A tryptophan sits on a helix of our target, an ACT domain-containing protein, and the site we are looking at spreads from that large ring along the helix and onto the neighboring strands.

The target's sequence is: MTPKIAGLLTATGHQITVRTSSGGMRVAAIWQVLMPVARDIECVRIVTNSERGFEDMTISFSETIPGSLNAVLRQFEKMTWVATAQLC

We start from this 63-residue minibinder: MVRLTIYSEPEEYRVTLPRSFLPAFKRSYRERYGEVFDNEDGTFYVVREDGRVVELVEIEPLD

Computed backbone of the complex, before any changes:
């Protein structure tokens, strides 16, 4: 389970997708994690898939963001209500 | 900068954002919960589709 795929496939991405089960998304907590990089956010989109039972928030960042988004990703991964977090 | 205090019982969150991001923050709430309801005192809240209030947000300028 520790393949390099997760980090390598999305190393140059400028979007983070946070997926939760239906009803599990805590929008306030996501914004709290985003505070240090908020000025680099270009777009936020939320998609609900009630048929498959999940909700996604996709945060798009400026290509000029100076730092790594890995720290942000790790913060999302720590949250028990987050099913997956992906850097694309 | 503004400070957002979000009451999501039993939790309370505090988020500081540039004022220019308030529309994006509020839109994310509208996208997640459908409709955002503004109170006269500057707070806003959201409800689930079943009508239950799930979060109350206070907005405080940081000058």
């Amino acid at each position: 389970m520790t393949p390099k795929i997760a980090g390598l496939l999305t190393a140059t991405g400028h979007q983070i997708t946070v997926r939760t089960s239906s009803g599990g998304m805590r929008v306030a907590a996501i914004w709290q994690v985003l505070m240090p990089v908020a000025r680099d956010i270009e777009c936020v989109r939320i998609v609900t898939n009630s048929e498959r039972g999940f909700e996604d928030m996709t945060i798009s960042f400026s290509e000029t963001i100076p730092g790594s988004l890995n720290a942000v990703l790790r913060q999302f991964e720590k949250m028990t209500w987050v099913a997956t977090a992906q850097l694309c | 900068m503004v400070r957002l205090t979000i009451y999501s019982e039993p939790e309370e969150y505090r988020v500081t954002l540039p004022r220019s991001f308030l529309p994006a923050f509020k839109r994310s709430y509208r996208e997640r919960y459908g409709e955002v309801f503004d109170n006269e005192d500057g707070t806003f809240y959201v409800v689930r589709e079943d009508g239950r209030v799930v979060e109350l947000v206070e907005i405080e300028p940081l000058d």

Every structure and every outcome here is computed, and none comes from an experiment. The binder lays its second strand and first helix against that tryptophan, the target's Trp31. Mutations are always in the binder, and each mutant is built on and compared with the reference, the best design so far.

We begin with Tyr13Asn + Tyr33Met, which underperforms badly in silico. Binder Tyr13 rests on the target's Ala28 and Ala29, while binder Tyr33 only grazes the target. The mutant has no reliable placement, but asparagine would plausibly cover those small nonpolar side chains less well than a ring.

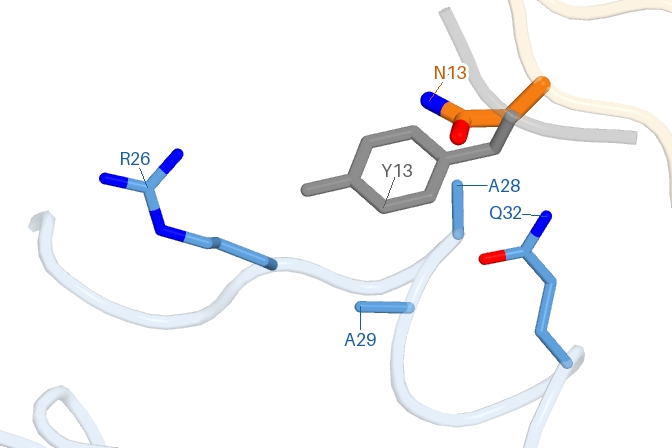
Tyr13Asn beside target Arg26, Ala28, Ala29 and Gln32, with the old side chain gray, the new one orange and the target's residues blue. Only one of the repeated predictions is pictured each time, with dashes for its possible hydrogen bonds; a bond that most other predictions lack is treated as absent in the text.

With Leu17Met + Glu31Leu, the modelled interface deteriorates. Binder Leu17 touches target Trp31, and binder Glu31 hydrogen-bonds to the backbone of target Ile46. A leucine side chain cannot make that bond, though with the pose uncertain, either mutation could be responsible.

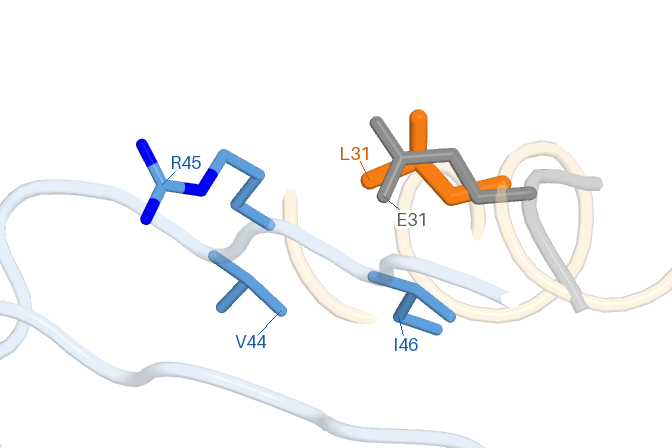
Glu31Leu near target Val44, Arg45 and Ile46.

Tyr13Asp + Ala24Val is predicted to be very damaging. Binder Ala24 hardly reaches target Trp31, and the mutant's position is unresolved. Once more a short polar group replaces the ring over the target's alanines, which casts suspicion on position 13.

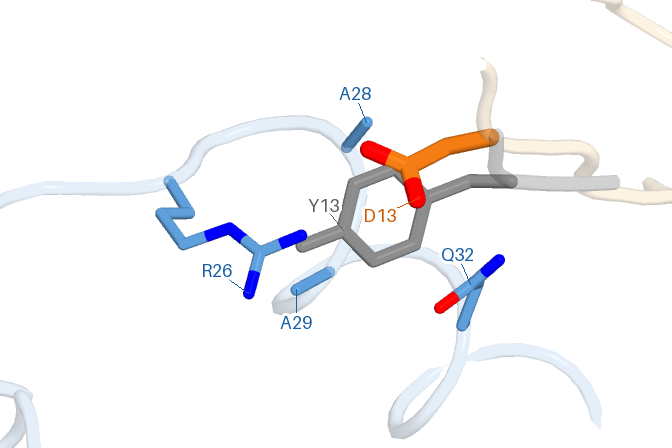
Tyr13Asp near target Arg26, Ala28, Ala29 and Gln32.

Tyr29Ser + Tyr33Ser is computed to be strongly unfavorable. Binder Tyr29 leans on target Val27, with Tyr33 at the fringe. No dependable pose emerges; two serines probably leave too little nonpolar surface here.

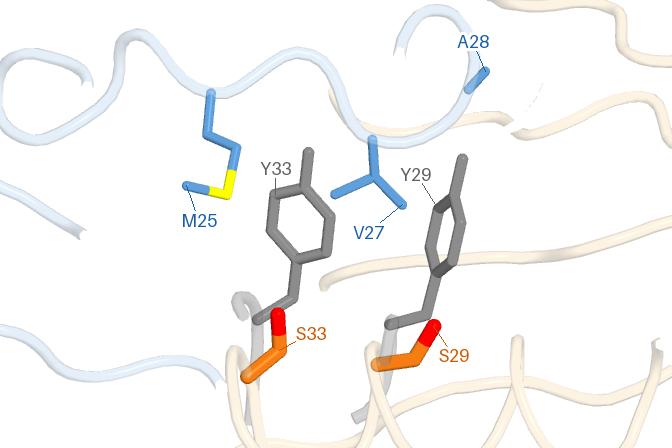
Tyr29Ser + Tyr33Ser beside target Met25, Val27 and Ala28.

Phe21Thr + Tyr29Leu outperforms the reference in silico and replaces it. Leucine keeps the contact with target Val27, so a ring seems unnecessary there. Threonine gives up the phenylalanine's packing on target Trp31 and Ile41, but binder Pro18 now meets target Ala38, and binder Ala24 meets Trp31. Perhaps less bulk lets the neighbors settle closer.

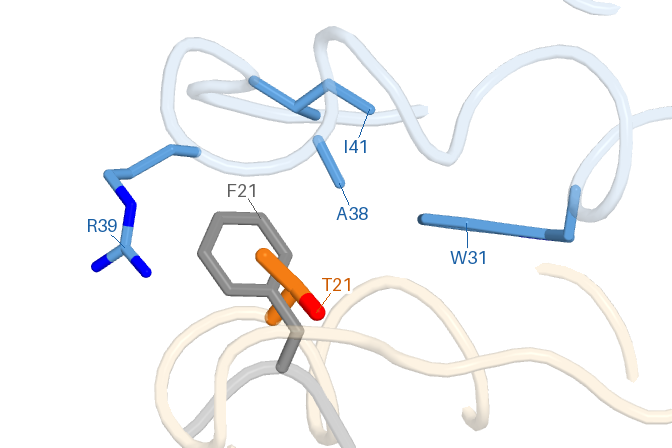
Phe21Thr among target Trp31, Ala38, Arg39 and Ile41.

Add Thr16Val + Arg32Lys, and the modelled interface improves, so we keep both. Lysine preserves the salt bridge to target Glu55 and the contact with target Val27, but leaves target Met25. Position 16 skims target Met35 either way. Binder Thr21 now touches target Trp31 and hydrogen-bonds to the backbone of target Ala38, so the benefit may be indirect.

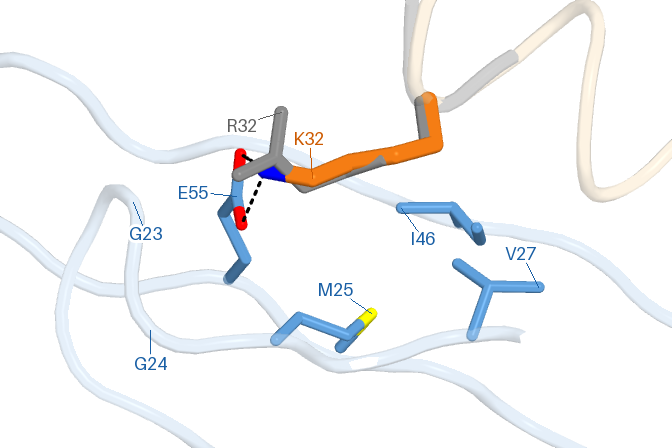
Arg32Lys near target Met25, Val27, Ile46 and Glu55.

Pro18Tyr + Ala24Ile is predicted to be advantageous and becomes the reference. Tyrosine adds a hydrogen bond to target Arg39, which proline only touched. Where alanine reached target Trp31 alone, isoleucine also spans the target's strand from Ile41 to Val44, apparently filling spare room. Binder Val16 and Ser28 also settle onto target Met35 and Val44, respectively. We cannot divide the credit between the mutations.

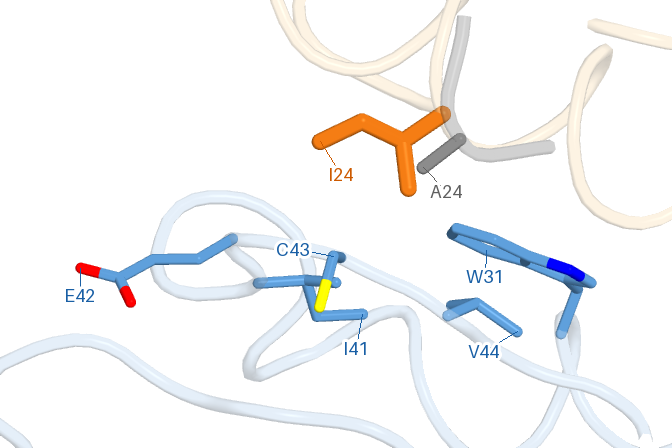
Ala24Ile beside target Trp31, Ile41, Glu42, Cys43 and Val44.

Phe25Trp + Glu55Asp is predicted to bind far worse, and cannot be placed with confidence. Binder Phe25 lies against target Trp31, where a larger ring may not fit. The binder's own Glu55 merely brushes target Ala28, although shortening it could also matter.

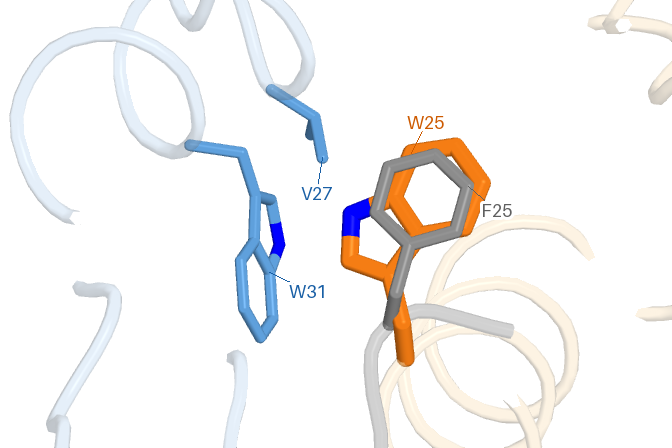
Phe25Trp, laid onto the earlier design's pose, with target Val27 and Trp31.

Under Glu31Asp + Lys32Asn, the modelled interface deteriorates sharply. In the reference, binder Glu31 bonds to the backbone of target Ile46, and binder Lys32 pairs with target Glu55. The new pose is uncertain, but both side chains are shorter, and neutral asparagine cannot form a salt bridge.

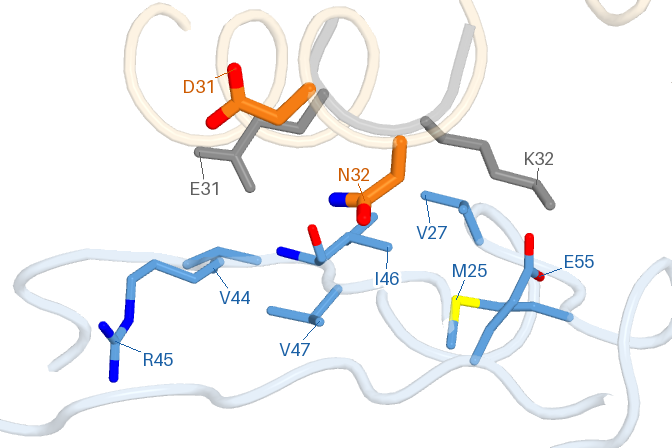
Glu31Asp + Lys32Asn, laid onto the earlier design's pose, near target Val27, Arg45, Ile46 and Glu55.

Ser28Trp + Glu31Lys underperforms heavily in silico, with no trustworthy pose. Binder Ser28 hydrogen-bonds to target Trp31, and tryptophan would probably crowd that spot. Lysine, meanwhile, would bring a positive charge close to target Arg45.

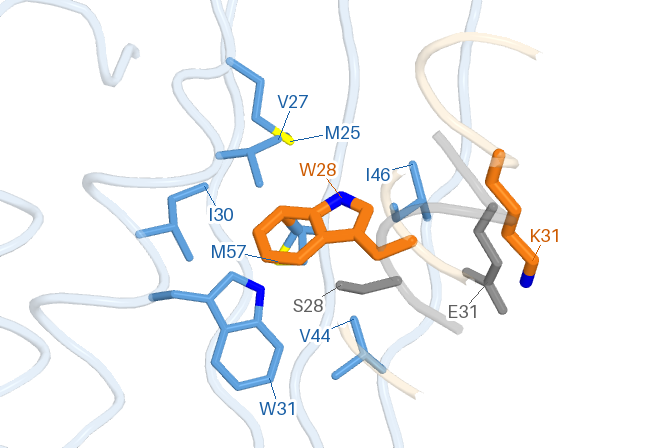
Ser28Trp + Glu31Lys near target Val27, Trp31, Val44 and Ile46.

Arg14Lys + Glu55Ala looks mild, yet is computed to be highly unfavorable. Position 14 loses its backbone hydrogen bond to target Gln32, binder Val16 slips off target Met35, and position 55 loses its faint contact. The strand may shift, but the contacts hardly explain so large a drop.

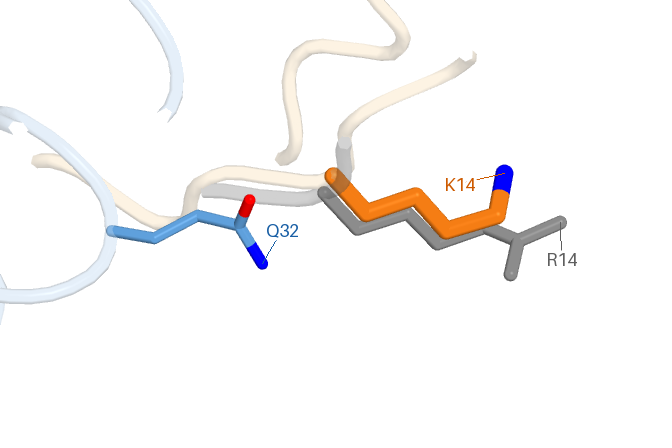
Arg14Lys beside target Gln32.

Val16Phe + Tyr18Leu is predicted to be tolerated, with no real gain, so the reference stays. Phenylalanine touches target Met35 as valine does. Leucine still lies against target Arg39 without the hydrogen bond, suggesting that bond is dispensable.

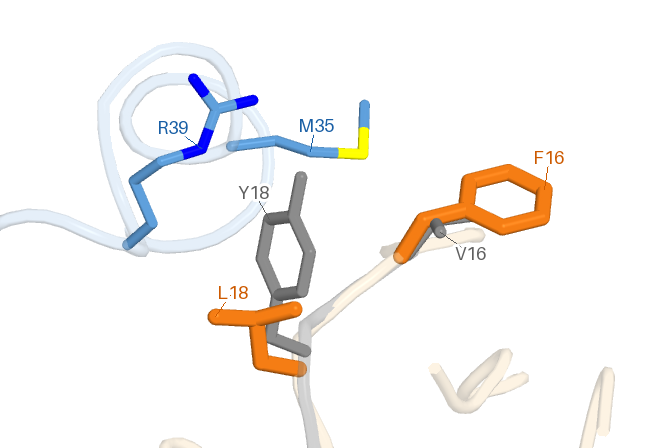
Val16Phe + Tyr18Leu against target Met35 and Arg39.

Leu17Ile + Thr21Ala is predicted to be severely damaging. Isoleucine keeps target Trp31 and adds target Ala38, while alanine largely withdraws from Trp31. Position 21 may need more than a methyl group, or isoleucine's branching may fit poorly; the contacts do not settle it.

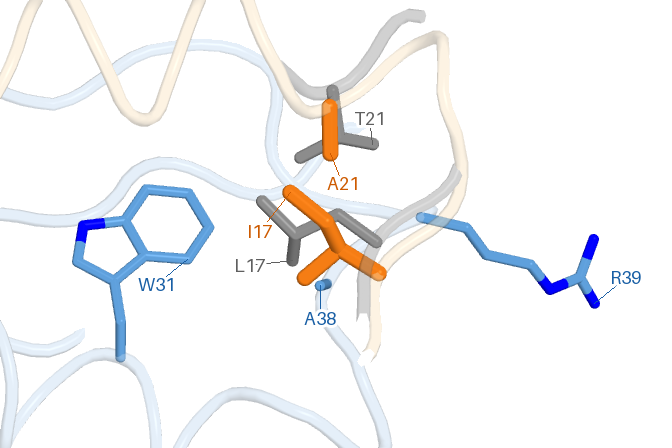
Leu17Ile + Thr21Ala near target Trp31, Ala38 and Arg39.

Tyr18Lys + Glu31Asp performs about level in silico and is not kept. Lysine touches target Arg39 without a hydrogen bond. Aspartate lets go of target Arg45 but still bonds to the backbone of target Ile46. That makes Lys32Asn the likelier culprit in the earlier mutant carrying Glu31Asp.

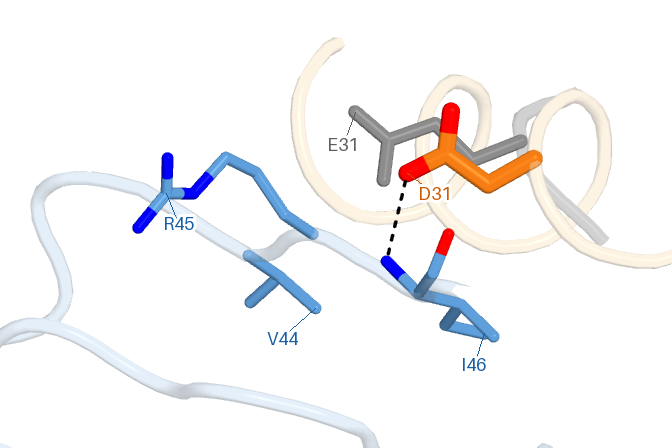
Glu31Asp near target Val44, Arg45 and Ile46.

Arg14Ala + Ser28Phe is predicted to bind worse. Phenylalanine reaches widely, including target Met25, Val27, Ile46 and Met57, but the hydrogen bonds to target Trp31 and Gln32 disappear. Binder Ile6 and Tyr13 leave the target's alanines as the second strand finds new partners. The ring may be wedging the binder out of position.

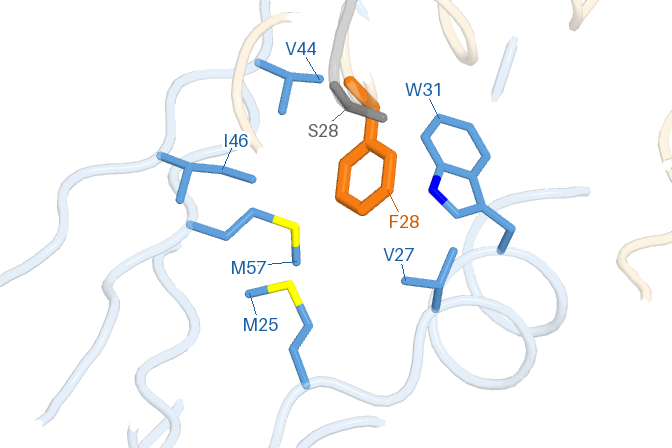
Ser28Phe among target Met25, Val27, Trp31, Val44, Ile46 and Met57.

Ile24Arg + Phe25Leu is computed to be deeply unfavorable, and its placement is unclear. Both binder positions lie against target Trp31. Arginine would push a charge into the largely nonpolar space that isoleucine fills, and leucine removes an aromatic partner.

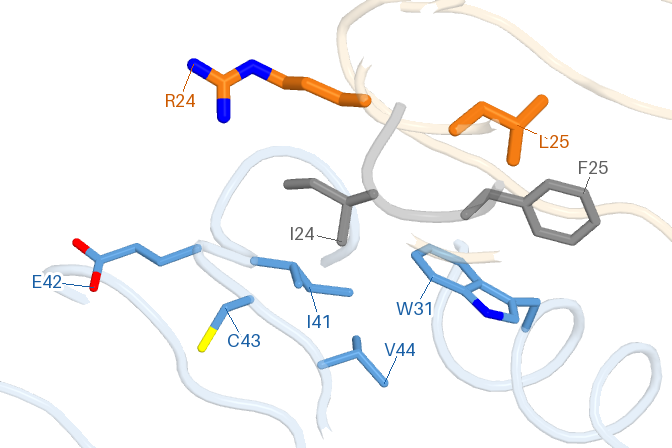
Ile24Arg + Phe25Leu, laid onto the earlier design's pose, near target Trp31 and Ile41 through Val44.

Our best design, then, carries Thr16Val + Pro18Tyr + Phe21Thr + Ala24Ile + Tyr29Leu + Arg32Lys. It far outperforms the start in silico, and its interface is predicted with confidence.

Its sequence is: MVRLTIYSEPEEYRVVLYRSTLPIFKRSLREKYGEVFDNEDGTFYVVREDGRVVELVEIEPLD

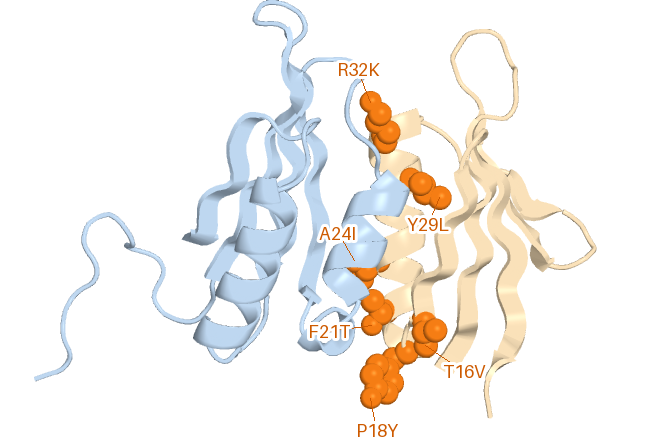
The whole final complex, with the target pale blue, the binder pale orange and the side chains that differ from the start as orange spheres.

So what does this target want? Since mutations came in pairs, each preference is an inference. The predictions favor a close, mostly nonpolar fit around target Trp31, from binder Val15, Leu17, Thr21, Ile24 and Phe25, with a small Ser28 supplying a hydrogen bond. They favor binder Tyr13 over the target's alanines, and a hydrophobic residue such as leucine at binder position 29 against target Val27.

At the edge, they favor an acid at binder position 31 for the backbone of target Ile46, and a positive charge at 32 for target Glu55. Binder positions 16 and 18 appear forgiving, while binder Arg14 and Glu55 seem best left alone. What the predictions disfavor is short polar groups at binder positions 13 and 29, bulky rings at 28, a charge at 24, and resizing Phe25.